A binder at this site has to cover exposed aromatic and aliphatic side chains that lie among many acidic ones, along an extended N-terminal segment and the adjoining helices. The target is an HTH cro/C1-type domain-containing protein, and the binder is an 84-residue minibinder.

Target sequence: MAIKTERWDAAEFLNDEEDIRLYLEAAFEDGEPAIIRAALNDVARARGMTALAKETGLSREALYKALGENGNPTLDTLVKLTRALGVRLSIAA

Starting binder: NSSPYKILGIFTDKKGEKILVLVDKEGNQLQITYDPEDPEEKKEVEKIIEEIEKEANEEYDEEAVARFKAFMKFQKKRKKAKQQ

Co-folded model of the target and the binder:
Amino acid sequence: MAIKTERWDAAEFLNDEEDIRLYLEAAFEDGEPAIIRAALNDVARARGMTALAKETGLSREALYKALGENGNPTLDTLVKLTRALGVRLSIAA
Amino acid sequence: NSSPYKILGIFTDKKGEKILVLVDKEGNQLQITYDPEDPEEKKEVEKIIEEIEKEANEEYDEEAVARFKAFMKFQKKRKKAKQQ
Repeated sequence: MAIKTERWDAAEFLNDEEDIRLYLEAAFEDGEPAIIRAALNDVARARGMTALAKETGLSREALYKALGENGNPTLDTLVKLTRALGVRLSIAA
Repeated sequence: NSSPYKILGIFTDKKGEKILVLVDKEGNQLQITYDPEDPEEKKEVEKIIEEIEKEANEEYDEEAVARFKAFMKFQKKRKKAKQQ
């Protein structure tokens, strides 16, 4: 069988740091908190949750909870995450 | 018969393969990967698309659609960034 149906996961299509930056940019331009959280979840899984937890000083459990379906990451968590991901939040006019 | 799936969209990955993205009635997002240069795979996927589209589906998961839109916006930005 040449055709397979499998789970679609956006994280699998984030291949380098530029992809991650552009994906987060697209999500933040949308502006909906659920979309931003989902994109951060995708990016975190693409980078590696264990590695990201170590870089942020957060537990893996805290990251999974903050970025999960009903998560509501704190501002502190968001700043730590974006810094660890190599991006910086700024305000566009 | 109504289709159990709705097509969210299609894009081409970095290897040149096509990724057809679907959502089922439970909101699970699925993909079918195929080689557009393989006539057997192309024909099979076109049949799948026809079957889904024939069953007209007005119901959709708004969050799944919105998330996929953000992903496609990323793809457009990536394509632009790769043009030098």

All structures and outcomes here are computed, and none has been confirmed by experiment. Each trial mutates the binder and is compared with the parent sequence, the best design up to that point.

What happens with Gln31→Met + Phe71→Trp?

Prediction: The pair ranks better and becomes the parent sequence. On strand 3, Met31 keeps the backbone hydrogen bond to target Glu6 and adds contact with target Phe13. On helix 2, the larger ring of Trp71 retains target Trp8, Ala10, Phe13 and Tyr23 while also reaching Leu14. Fuller hydrophobic coverage may explain the gain, though neither mutation can be credited alone.

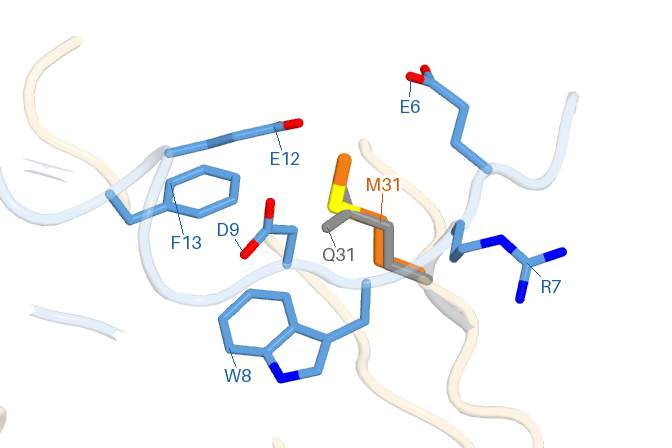
Gln31→Met, with the old side chain gray, the new one orange, and target residues including Glu6, Trp8 and Phe13 blue. Throughout, dashed lines are the polar contacts of just the one model drawn; the text goes by what most predictions agree on, which may be fewer bonds.

How does Phe11→Leu + Lys73→Glu fare?

Prediction: It ranks far worse, and the binder cannot be placed reliably. In the parent sequence, Phe11 on strand 1 lies against target Trp8 and Phe13, and Lys73 on helix 2 meets target Ala26. Losing an aromatic ring, bringing an acid toward an acidic helix, or both could be responsible.

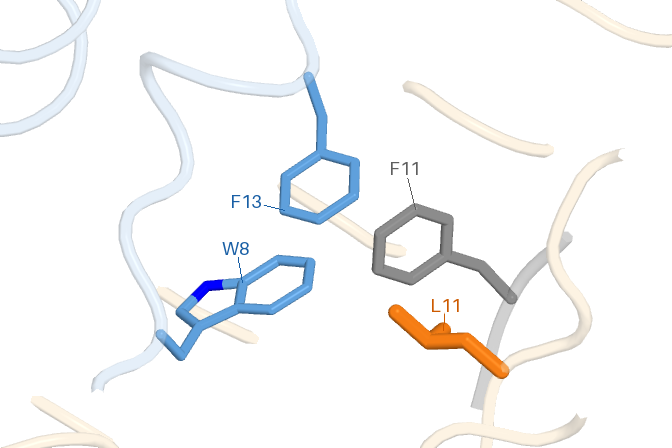
Phe11→Leu beside target Trp8 and Phe13.

What does Gln29→Glu do?

Prediction: This mutation is predicted to strengthen binding and is kept. Either residue on strand 3 rests against target Trp8 and shares a backbone hydrogen bond with it, so the contacts leave the gain unexplained.

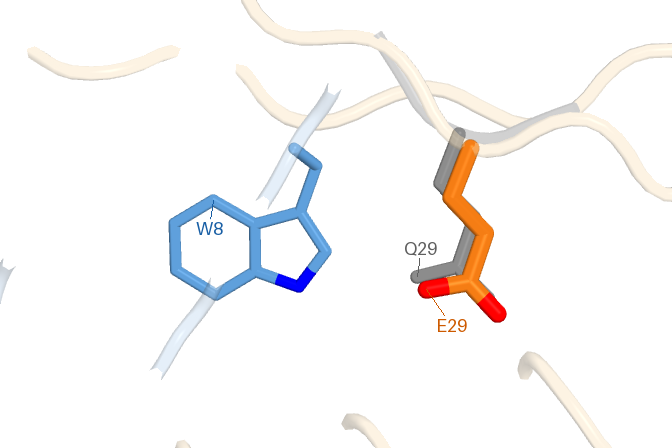
Gln29→Glu next to target Trp8.

What follows from Ala56→Gln + Arg67→Gln?

Prediction: The design ranks worse. Binder loop position 56 has no lasting target contact either way. On helix 2, Arg67 touches target Ile35 and Ala38, whereas the shorter, neutral glutamine reaches only Ala38. Lost packing or charge may be the cost.

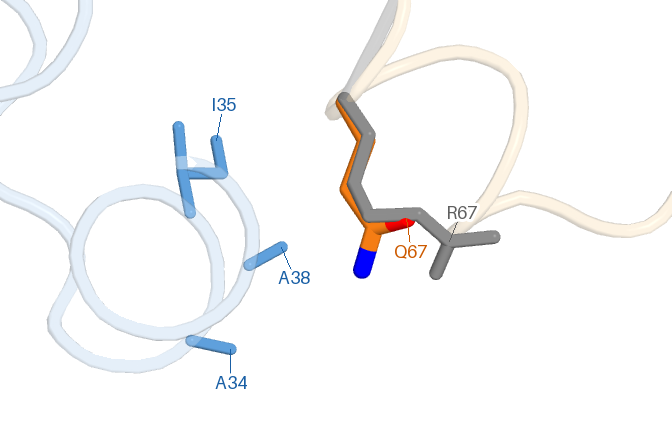
Arg67→Gln with target Ala34, Ile35 and Ala38.

How does the interface respond to Met31→Glu?

Prediction: Binding is expected to weaken. Glutamate preserves methionine's backbone hydrogen bond and packing partners, but puts negative charge near target Glu6 and Glu12, making repulsion a likely cause. Binder Arg67 also loses target Ile35.

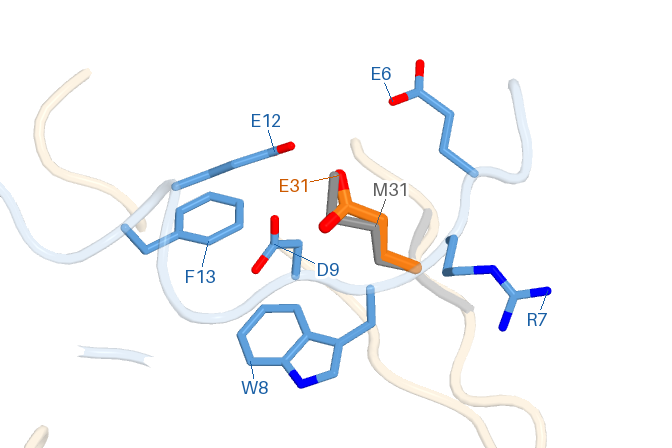
Met31→Glu among target Glu6, Trp8, Glu12 and Phe13.

What about Ile19→Met + Leu30→Tyr?

Prediction: This trial ranks worse. On strand 2, Met19 keeps target Phe13 but loses Trp8, while on strand 3, Tyr30 trades target Thr5 for Arg7. The original branched side chains may fit better, and a new backbone hydrogen bond from binder Thr33 to target Lys4 does not rescue the pair.

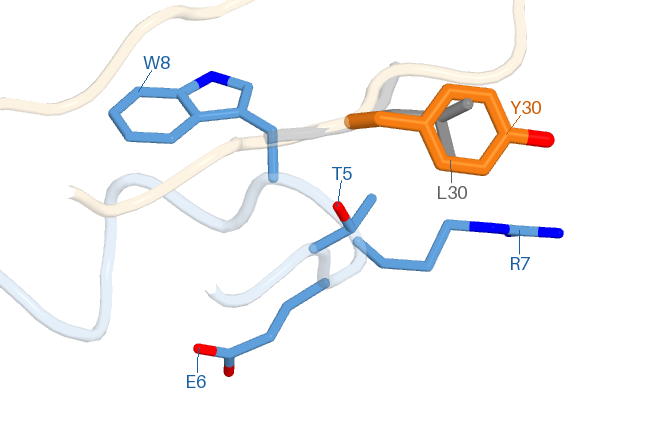
Leu30→Tyr along target Thr5 through Trp8.

What is the effect of Val45→Lys?

Prediction: It ranks far worse, with no dependable model of the complex. Val45 on helix 1 sits against target Ile3. A long, charged side chain probably disrupts this small hydrophobic contact or the binder's own packing.

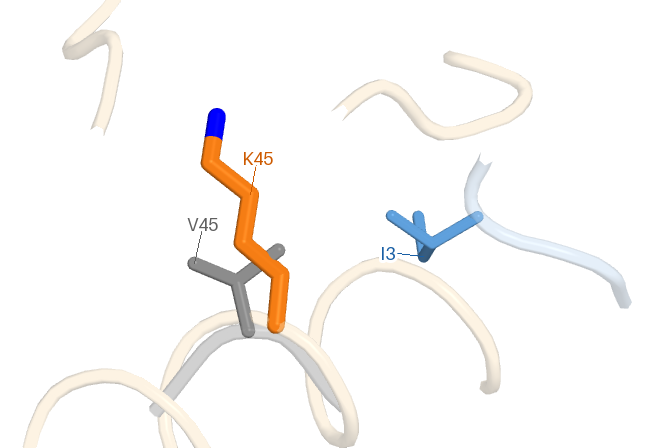
Val45→Lys overlaid on the earlier design's pose, near target Ile3.

Where does Phe11→Tyr + Lys73→Ile rank?

Prediction: Worse than the parent sequence. Tyr11 hydrogen-bonds to target Trp8 but gives up phenylalanine's packing against Trp8 and Phe13. Ile73 still touches target Ala26 but cannot form lysine's salt bridge with target Glu29. Either loss could outweigh the salt bridges that appear elsewhere.

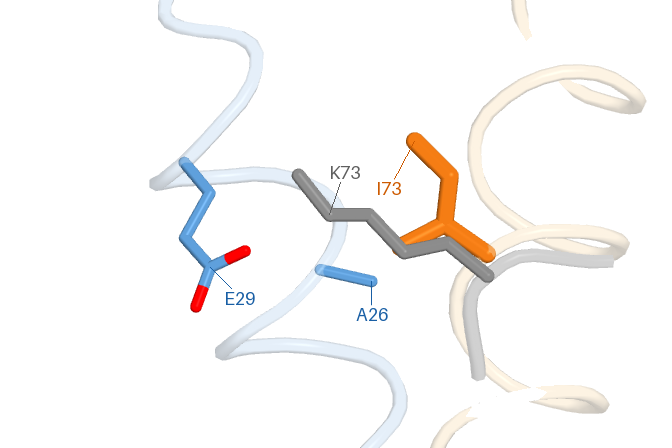
Lys73→Ile facing target Ala26 and Glu29.

What comes of Leu30→Ile + Trp71→Phe?

Prediction: Together they are predicted to weaken binding. Leu30 rests on target Thr5, whereas Ile30 only grazes that segment, and the smaller Phe71 falls short of target Leu14. Both mutations appear to loosen the fit, despite new contacts near the target's N-terminus.

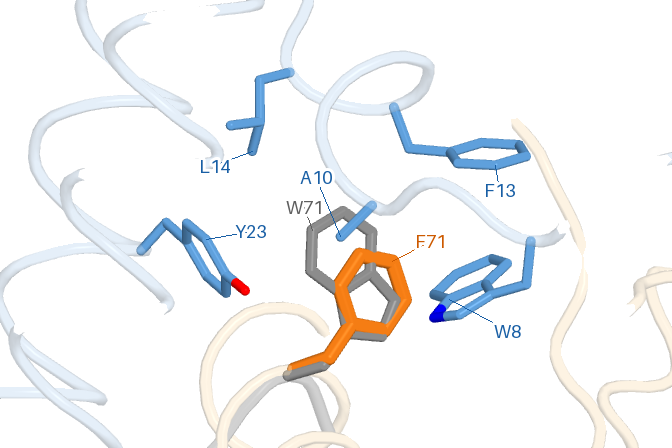
Trp71→Phe amid target Trp8, Ala10, Phe13, Leu14 and Tyr23.

How does Leu22→Phe compare?

Prediction: It ranks better and is carried forward. Leucine at this strand 2 position makes no consistent target contact, while phenylalanine reaches target Thr5. Binder Ala66 also gains target Ile35, and binder Arg78 hydrogen-bonds to the backbone of target Phe13, so the benefit may be indirect.

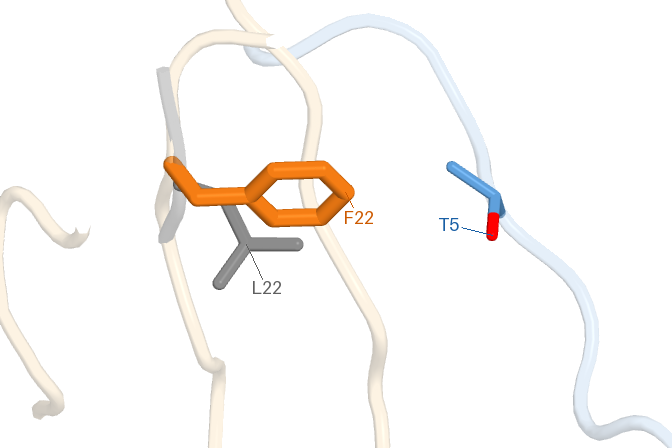
Leu22→Phe beside target Thr5.

What does Arg67→Val do?

Prediction: The ranking is about level, and the parent sequence stays. Valine touches target Ile35 and Ala38 just as arginine does, suggesting that nonpolar packing can serve here without a positive charge.

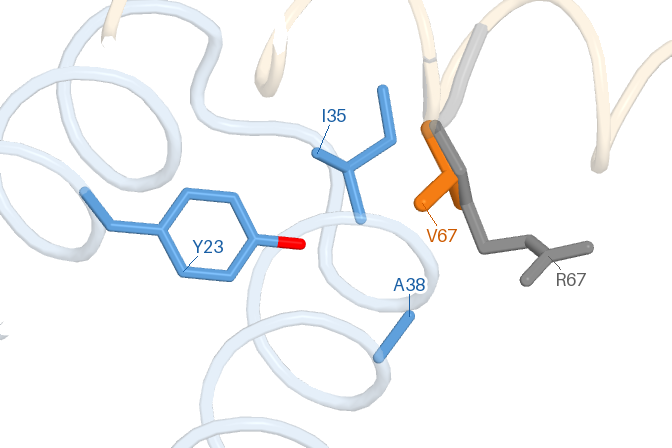
Arg67→Val near target Tyr23, Ile35 and Ala38.

What happens with Arg78→Lys?

Prediction: The design ranks about the same, so arginine remains. Lysine on helix 2 keeps the salt bridge to target Asp19, but loses the packing there and the hydrogen bond to the backbone of target Phe13. Charge seems to be the more important feature.

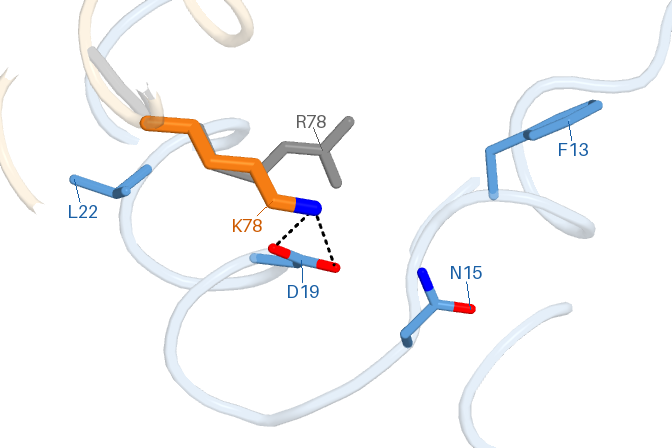
Arg78→Lys with target Phe13, Asn15, Asp19 and Leu22.

How does Ile48→Leu + Glu63→Asp fare?

Prediction: Its rank is essentially unchanged, and neither mutation is kept. Ile48 on helix 1 only brushes target Ile3, as Glu63 on helix 2 does target Ala34 and Ile35. Their replacements make no persistent contact, consistent with peripheral positions.

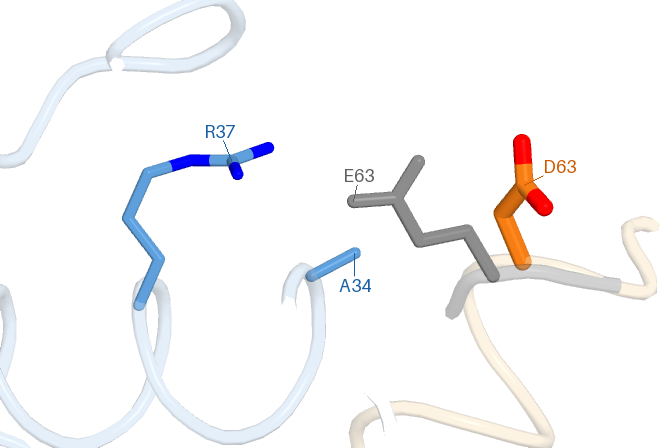
Glu63→Asp near target Ala34 and Arg37.

What is the effect of Leu30→Tyr + Trp71→Phe?

Prediction: The combination ranks worse. Tyr30 keeps target Thr5 and adds Arg7, but Phe71 loses target Leu14, and binder Phe22 slips off target Thr5. The smaller ring at 71 is again a plausible cause, though tyrosine may contribute.

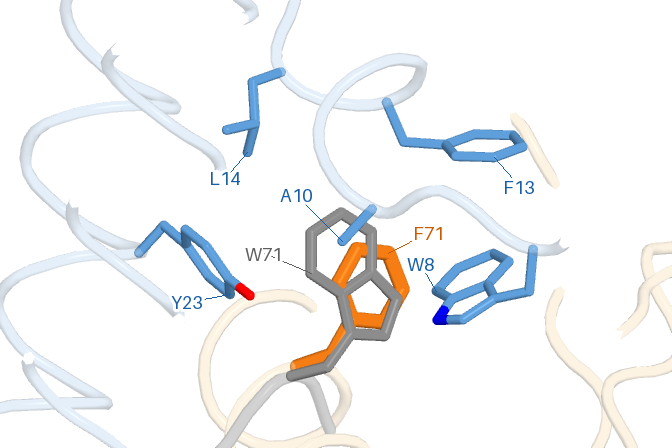
Trp71→Phe with target residues including Trp8, Leu14 and Tyr23.

What about Lys14→Thr + Glu44→Ile?

Prediction: Computed binding holds about steady, leaving the parent sequence in place. In a binder loop, Thr14 retains little of lysine's contact with target Asn15. On helix 1, Ile44 meets target Ile3 as glutamate does. Both positions appear tolerant.

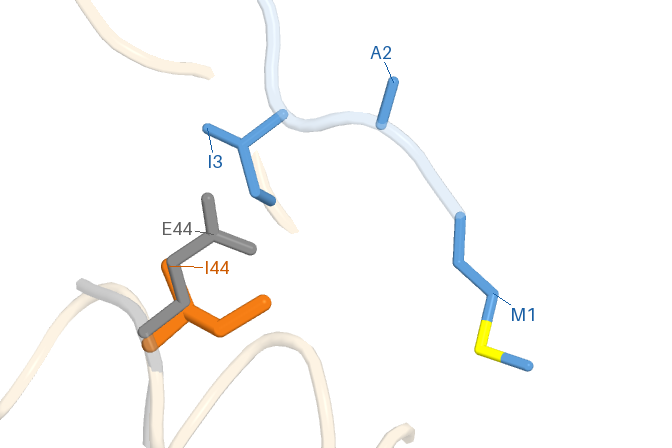
Glu44→Ile beside target Met1, Ala2 and Ile3.

Where does Phe22→His rank?

Prediction: About even with the parent sequence, which keeps phenylalanine. Histidine lacks the steady contact with target Thr5, and binder Arg78 loses its hydrogen bond to target Phe13. Those contacts therefore seem insufficient to explain phenylalanine's advantage over leucine; a flat ring may matter in some other way.

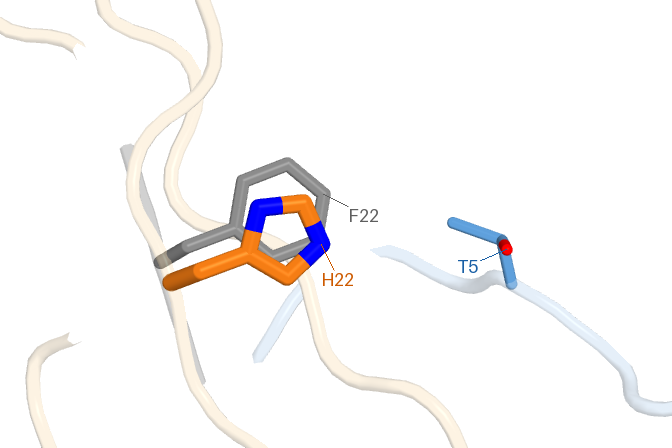
Phe22→His next to target Thr5.

What follows from Ala66→Arg + Arg67→Lys?

Prediction: These helix 2 mutations are predicted to strengthen binding, and both enter the parent sequence. Arg66 keeps alanine's contact with target Ile35 and adds salt bridges to target Asp30 and Glu32. Lys67 gives up target Ile35, keeps Ala38 and pairs with Asp42. Closer charge matching probably helps, though the two contributions cannot be separated.

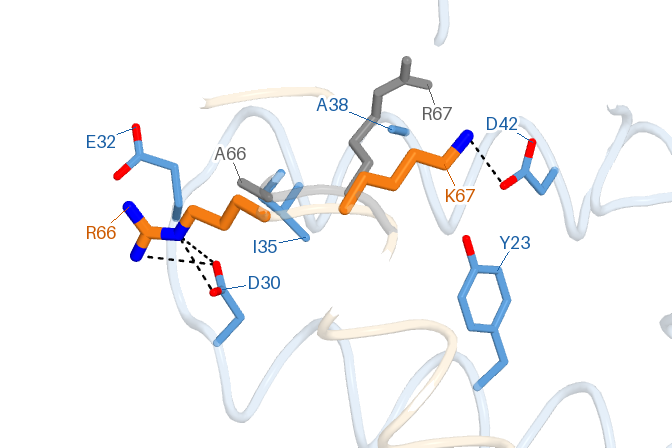
Ala66→Arg + Arg67→Lys with target Asp30, Glu32, Ile35, Ala38 and Asp42.

What comes of Val21→Ala + Trp71→Phe?

Prediction: The pair ranks far worse. On strand 2, Ala21 loses valine's contact with target Trp8, while Phe71 loses target Leu14 and Tyr23. Binder Phe11 also parts from target Trp8 and Phe13. Shrinking both side chains likely unsettles the whole hydrophobic cluster.

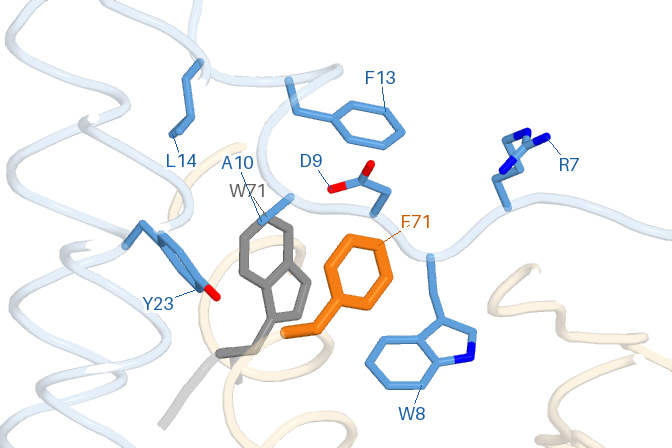
Trp71→Phe among target residues including Trp8, Phe13, Leu14 and Tyr23.

The best design overall carries Leu22→Phe + Gln29→Glu + Gln31→Met + Ala66→Arg + Arg67→Lys + Phe71→Trp. It ranks far better than the start, and its interface is predicted with confidence.

Final binder: NSSPYKILGIFTDKKGEKILVFVDKEGNELMITYDPEDPEEKKEVEKIIEEIEKEANEEYDEEAVRKFKAWMKFQKKRKKAKQQ

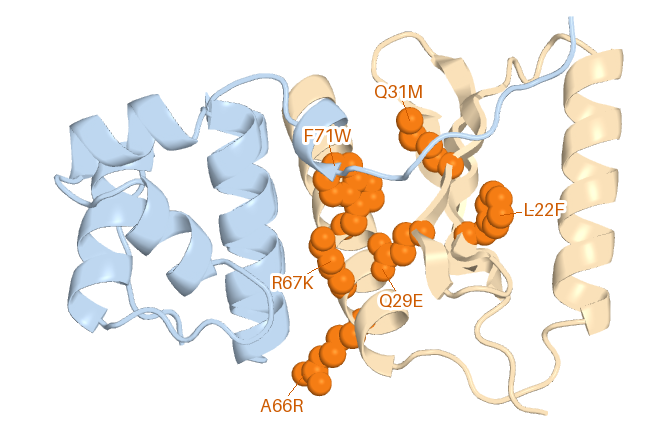
The final complex, with the target pale blue, the binder pale orange and side chains that differ from the start as orange spheres.

What does this target want from a binder?

The predictions favor a well-filled hydrophobic cluster around target Trp8, Phe13, Leu14 and Tyr23, supplied by binder Phe11, Ile19, Val21, Met31, Phe68, Trp71 and Phe74. Beside it, binder positions 29 and 31 pair with the target backbone, and binder Leu30 and Ile32 cover target Thr5 and Ile3. Glutamate at binder position 29 and a ring at 22 are also favored, for less evident reasons.

Along helix 2, the favored design sets arginine or lysine against target acids: binder position 66 faces Asp30 and Glu32, 67 faces Asp42, 73 faces Glu29, 77 faces Glu25 and Glu29, and 78 faces Asp19.

The predictions argue against glutamate at binder position 31 and lysine at 45. Less certainly, because the evidence comes from paired mutations, they also discourage shrinking binder residues 21 and 71 or replacing Phe11, Leu30 and Lys73.